The target is a phage integrase central domain-containing protein from Orbaceae, possibly a single domain of it.

Target sequence: MSTFKKVATDWFKVKSSKGLIEITLKGIWNSLELHIFPYIGNSSIFKIKAKDFTKVMEPLRANGKLETIKRLCQRINEIMFML

Starting nanobody (VHH), numbered sequentially along the chain: EVQLQASGGGLVQAGGSLRLSCAASGRNLFFYESAWFRQAPGKEREFVTAIKAITGRTSYTDSVKGRFTISRDNAKNTVYLEMNSLKPEDTAVYYCATIDMSYVPNLADQNDYEYWGQGTQVTVSS

All structures and binding outcomes here are computed predictions, not measurements.

## Variant 1: F31W

Under F31W, predicted affinity for the target goes down. In the starting design, F31 of the binder's CDR1 rests against target F12 and K13. The variant cannot be placed confidently on the target, so the contacts of the larger tryptophan ring are unknown. The starting sequence remains the working design.

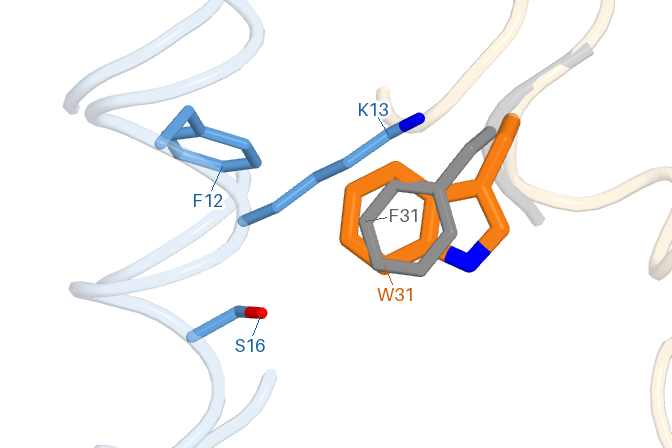
F31W near target F12, K13 and S16, with the old side chain in gray, the new one in orange and target residues in blue. Each close-up shows one of several predicted models, with close polar atoms joined by dashes; the description keeps to bonds found in a majority of the models.

## Variant 2: I54Q and M101I

The I54Q and M101I substitutions together are roughly neutral with respect to predicted affinity. In CDR2, I54 lies against target F12, K26 and W29, and glutamine retains only the two aromatic partners. In CDR3, isoleucine keeps the packing of M101 on target T9, F12 and W29 but lacks its backbone hydrogen bond to target K5. Binder T55 also leaves target N30, while binder F30 gains contact with target F12, L25 and K26, which may offset the losses. Neither mutation is kept.

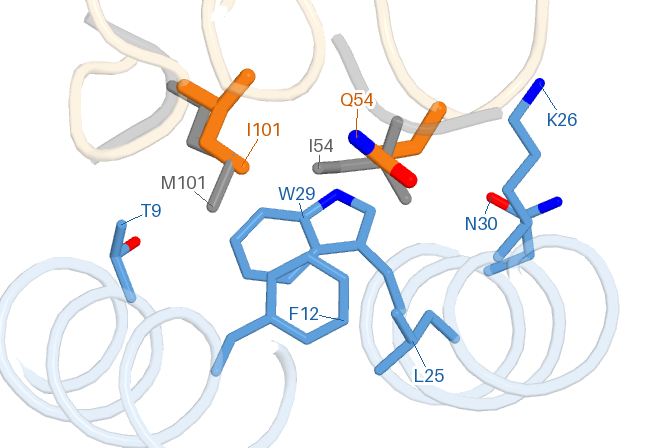
I54Q and M101I with target T9, F12, K26 and W29.

## Variant 3: V104T

The V104T variant's predicted affinity is higher than that of the working design. V104, in CDR3, sits against N42 in a target loop, whereas threonine only grazes target N42 and K5. A hydroxyl may suit these polar neighbors better than a methyl group does, but the contacts themselves do not explain the gain. V104T enters the working design.

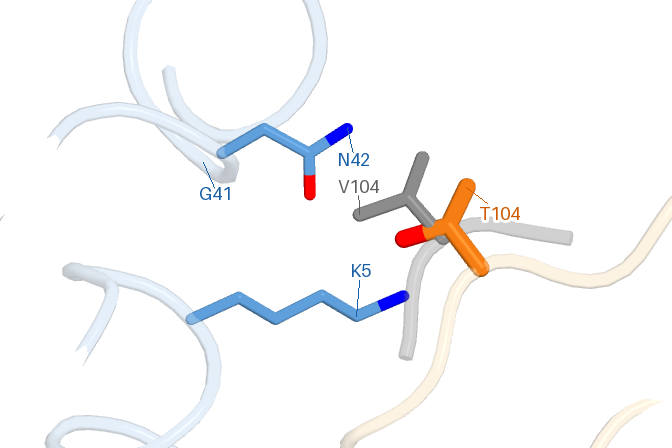
V104T beside target K5, G41 and N42.

## Variant 4: F31L and D100G

The prediction for F31L with D100G is severely impaired binding. In the working design, binder F31 touches target F12, K13 and S16, and D100 in CDR3 forms a salt bridge with target K13. The variant yields no reliable binding mode. It removes both an aromatic ring and a charge from around the same lysine, and either loss could be responsible. Both mutations are dropped.

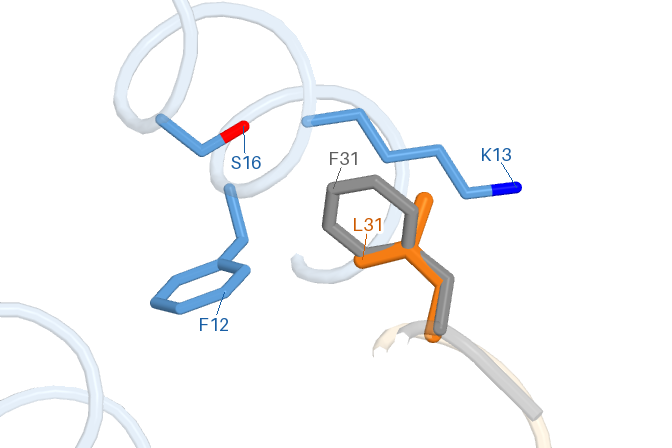
F31L near target F12, K13 and S16, with the variant overlaid on the earlier design's pose.

## Variant 5: I54L and Y103Q

Following I54L and Y103Q, the target is expected to be bound far more weakly than by the working design. Binder I54 contacts target F12, K26 and W29, and Y103 in CDR3 makes a backbone hydrogen bond to target K5. The variant's placement is too uncertain to assign new contacts. Leucine branches differently from isoleucine and may fit the aromatic patch poorly, although its effect cannot be separated from that of glutamine. The working design is unchanged.

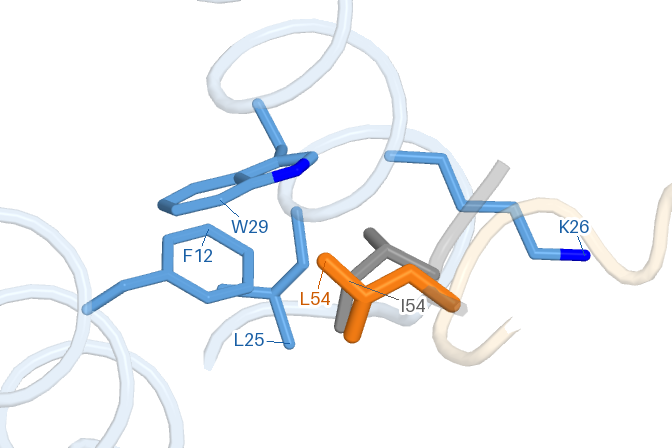
I54L among target F12, L25, K26 and W29.

## Variant 6: F30R and F31W

In the F30R, F31W double mutant, predicted binding is enhanced. Binder F30 lies against target E22, and arginine turns this contact into a salt bridge, a more natural pairing for a carboxylate. W31 keeps the phenylalanine's contacts with target F12 and K13 but not S16. The bridge from binder D100 to target K13 is lost, so it appears dispensable here. Because F31W alone lowers predicted affinity in the starting design, either F30R outweighs its cost or its effect depends on the surrounding sequence. Both mutations are carried forward.

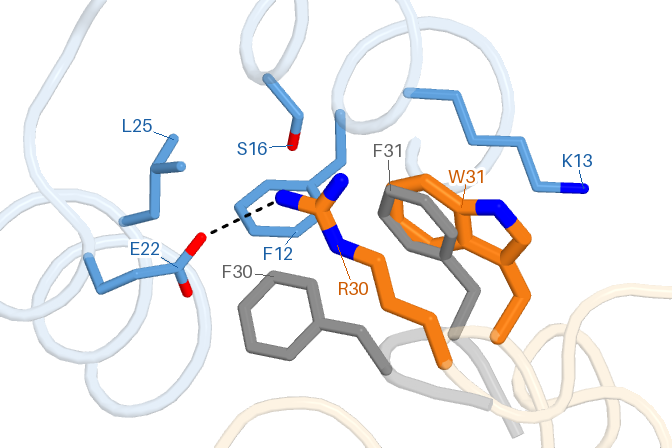
F30R and F31W with target F12, K13, S16 and E22.

## Variant 7: K52Y and I54L

Under K52Y and I54L, computed affinity goes down sharply. K52, in CDR2, forms a salt bridge with target E33, which uncharged tyrosine cannot make, and binder I54 again gives up its place on target F12, K26 and W29 to leucine. No dependable complex emerges. Both variants containing L54 thus fare badly, though each carries a second mutation. The working design keeps K52 and I54.

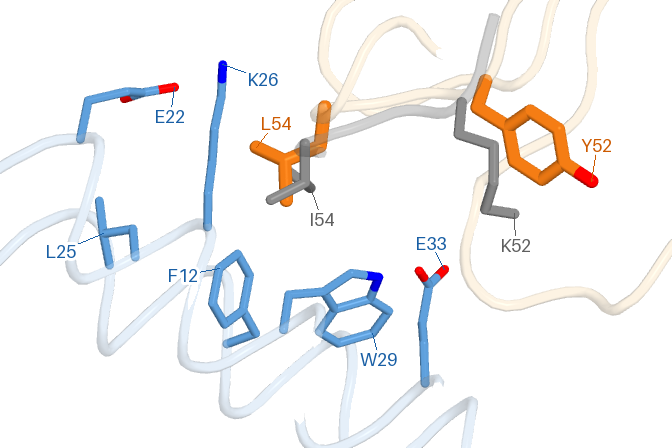
K52Y and I54L with target F12, K26, W29 and E33.

## Variant 8: E33K and M101L

The E33K and M101L substitutions greatly reduce predicted affinity. The binder's E33, in CDR1, lies close to the target's own E33, and binder M101 spans target T9, F12 and W29 while its backbone bonds to target K5. Lysine could in principle relieve the repulsion between the glutamates, but the variant has no trustworthy pose in which to check this. The added positive charge may be unwelcome on a lysine-rich surface, or leucine may not match the reach of methionine. Neither is retained.

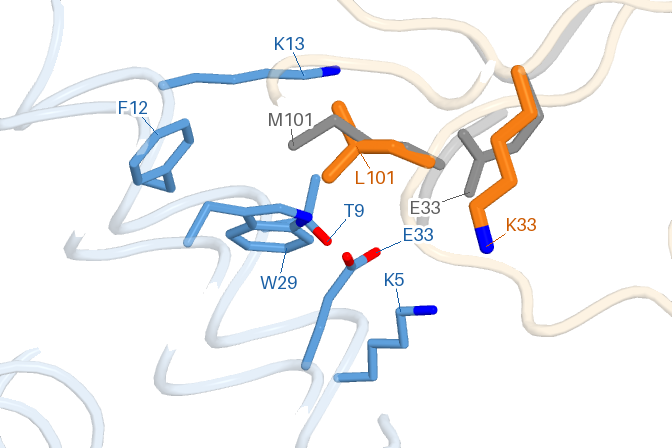
Binder E33K and M101L with target K5, T9, F12, W29 and E33.

## Variant 9: W31F and M101P

The predicted affinity of the W31F, M101P variant is much lower than that of the working design. Binder W31 covers target F12 and K13, and M101 provides packing on target T9, F12 and W29 and the backbone bond to K5. The variant's position on the target is unresolved. Since phenylalanine at 31 is accommodated in earlier designs, proline is the likelier cause: it is short, constrains the loop and has no amide hydrogen. The working design stands.

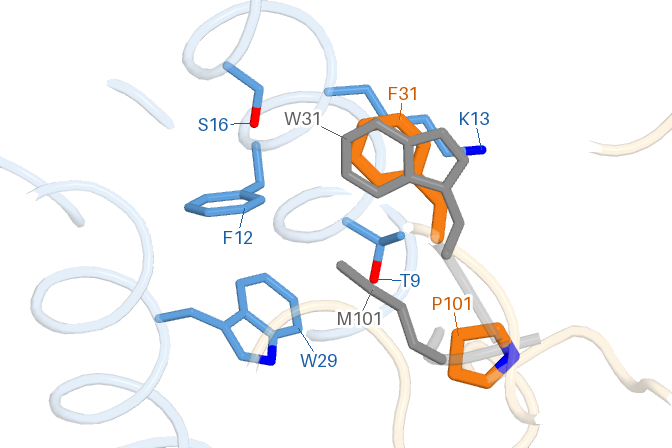
W31F and M101P with target T9, F12, K13 and W29.

## Variant 10: K52G and M101I

Modelling of K52G with M101I indicates strongly impaired binding. Glycine forfeits the binder's salt bridge to target E33 and makes no persistent contact. I101 keeps the backbone bond to target K5 and the packing on T9 and W29, but not F12, and binder I54 loses target K26. M101I also occurs in the roughly neutral variant 2, which points toward the missing lysine without isolating it. Both mutations are discarded.

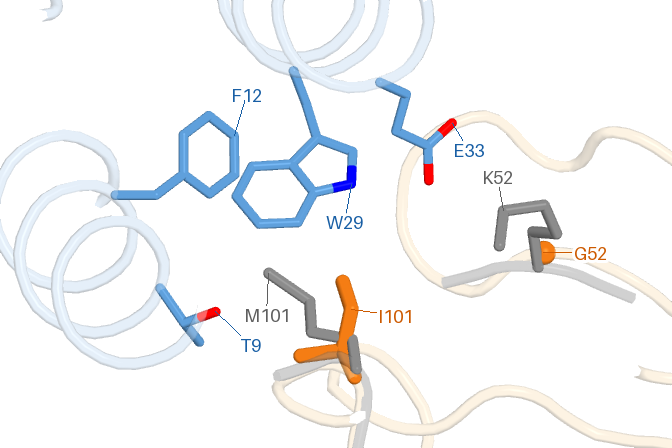
K52G and M101I with target T9, F12, W29 and E33.

## Variant 11: K52R and I54Y

Following K52R and I54Y, binding is predicted to be weaker than with the working design. Arginine preserves the salt bridge to target E33 but brings its positive charge near target K5. Tyrosine keeps target F12 and K26, adds L25 and E22, and hydrogen-bonds to the latter, yet leaves W29. Binder T104 settles against target K5, while M101 loses target F12. The new contacts seemingly fail to compensate for charge repulsion and looser coverage of the aromatic pair. Neither mutation is adopted.

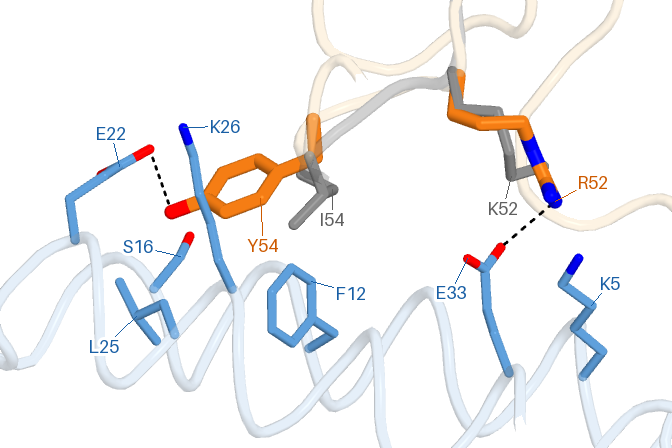
K52R and I54Y with target K5, F12, E22, L25, K26 and E33.

## Variant 12: M101P and A108R

In the M101P, A108R mutant, predicted binding is greatly diminished. A108, in CDR3, has no lasting contact with the target, whereas binder M101 engages target K5, T9, F12 and W29. No credible binding geometry is found. As in variant 9, proline at 101 is the natural suspect, though an effect of arginine on the loop cannot be excluded. The working design stays as it is.

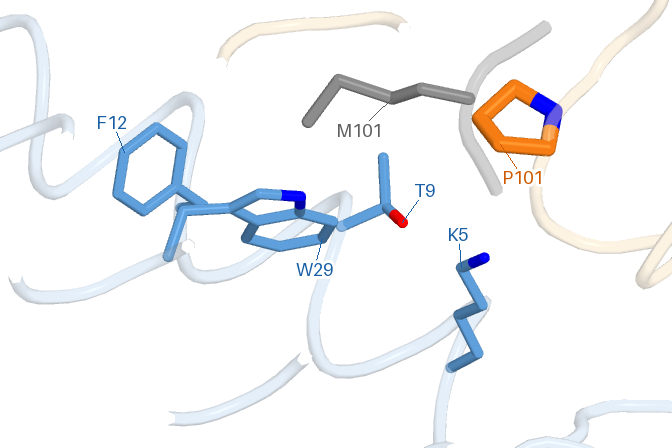
M101P near target K5, T9, F12 and W29.

## Variant 13: R30K and Y103E

Under R30K and Y103E, predicted affinity goes up. Binder Y103 leans on target K6; glutamate replaces this packing with a salt bridge and preserves the backbone bond to target K5. K30, by contrast, loses the arginine's bridge to target E22 and has no stable partner. Charge pairing with K6 is the more plausible source of the gain, although the mutations are not tested separately, and the E22 bridge appears nonessential. Both join the working design.

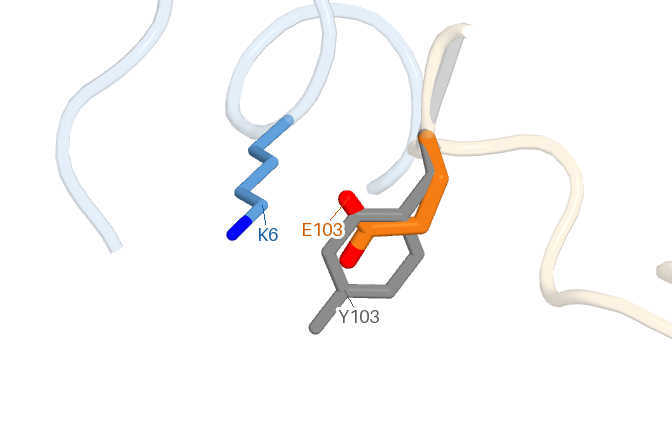
Y103E beside target K6.

## Variant 14: R57F and S102T

The R57F and S102T substitutions markedly reduce computed affinity. R57, in CDR2, hydrogen-bonds to target N30, while phenylalanine makes no sustained contact. S102, in CDR3, fits against target K6 and T9, and threonine retains only T9. Binder M101 also loses target F12, and E103 loses both its backbone bond to target K5 and its bridge to K6. The extra methyl group may displace this stretch of CDR3, and the lost bond to N30 may contribute. Neither mutation is kept.

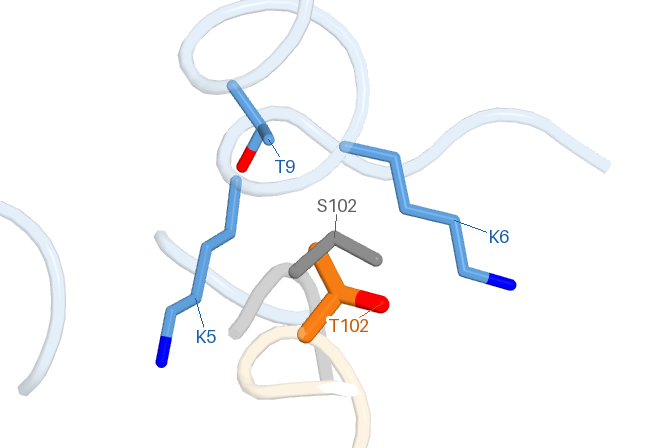
S102T with target K5, K6 and T9.

## Variant 15: T55L

The T55L variant's expected affinity is lower than that of the working design. T55, in CDR2, rests on target N30. Leucine touches both N30 and K26 of the target, and the binder's E33 is no longer close to the target's E33. These seemingly helpful changes do not explain the decline; a larger hydrophobic side chain may simply suit this polar spot less well. T55 is retained.

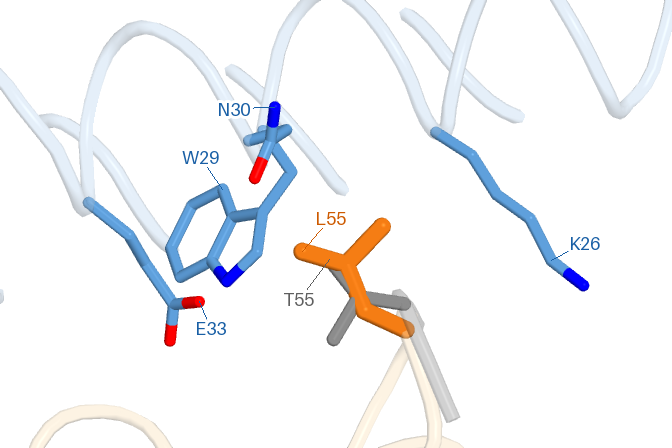
T55L with target K26, W29, N30 and E33.

## Variant 16: W31L and E103Y

The prediction for W31L with E103Y is much poorer binding. Where binder W31 lies against target F12 and K13, leucine only brushes K13. Tyrosine at 103 keeps the backbone bond to target K5 but trades the K6 salt bridge for packing, and the binder shifts on the target. Y103 is tolerated in earlier working designs and L31 also appears in the much weaker variant 4, so losing the ring at 31 probably matters alongside the lost charge. Both mutations are set aside.

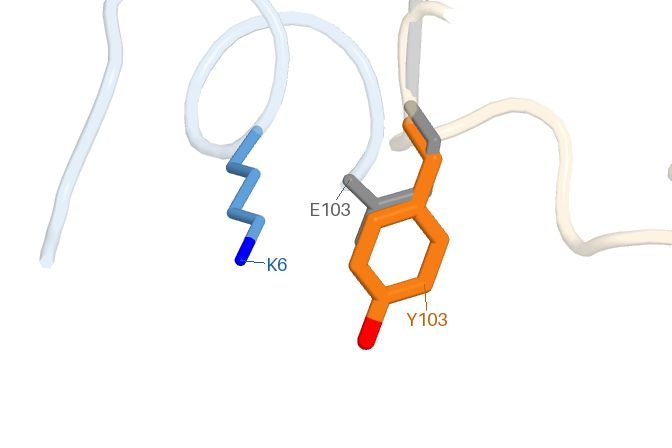
E103Y beside target K6.

## Variant 17: I54H and T104R

Following I54H and T104R, the target is predicted to be bound far less well than by the working design. Binder I54 sits on target F12, K26 and W29, and T104 lightly touches target K5 and N42. The variant cannot be positioned with confidence. Histidine puts a polar ring on a largely nonpolar patch and arginine adds positive charge near K5, so either could be at fault. Neither is carried forward.

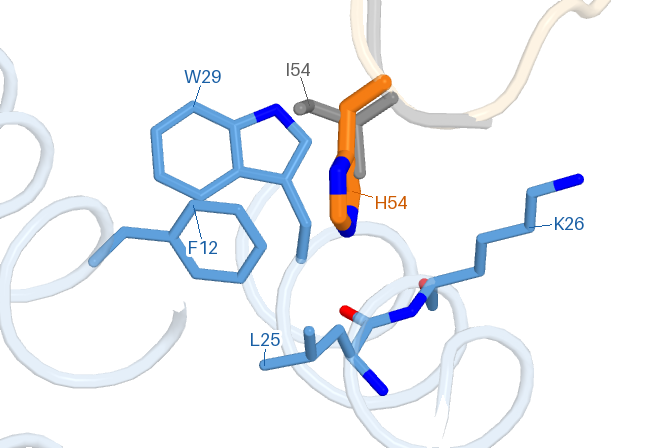
I54H near target F12, L25, K26 and W29, with the variant overlaid on the earlier design's pose.

## Final design

The best design overall is variant 13, which differs from the start by F30K, F31W, Y103E and V104T. Its predicted binding is far better than that of the starting design, and its interface is modelled with confidence.

Final sequence: EVQLQASGGGLVQAGGSLRLSCAASGRNLKWYESAWFRQAPGKEREFVTAIKAITGRTSYTDSVKGRFTISRDNAKNTVYLEMNSLKPEDTAVYYCATIDMSETPNLADQNDYEYWGQGTQVTVSS

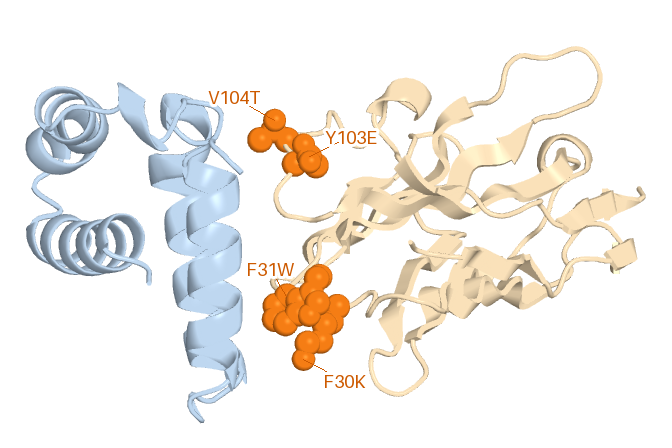
The final complex, with the target in pale blue, the binder in pale orange and side chains that differ from the start as orange spheres.

The predictions favor a binder that covers the target's helical F12 and W29 with nonpolar side chains and pairs with the surrounding charges. Coverage comes from an aromatic ring at binder position 31, isoleucine at 54 and methionine at 101. Around these, the favored residues are lysine at 52 for target E33, glutamate at 103 for target K6, and a hydrogen-bond donor such as arginine at 57 for target N30. Small polar residues suit 55, 102 and 104, in a CDR3 that preserves the backbone bonds from 101 and 103 to target K5. The salt bridges to target E22 and K13 appear optional.

The predictions disfavor leucine at 31, 54 or 55, rings at 54, proline at 101, loss of the charge at 52, added bulk at 102, and extra positive charge near target K5. Of these, only T55L is tested alone, so the rest are inferences from paired mutations.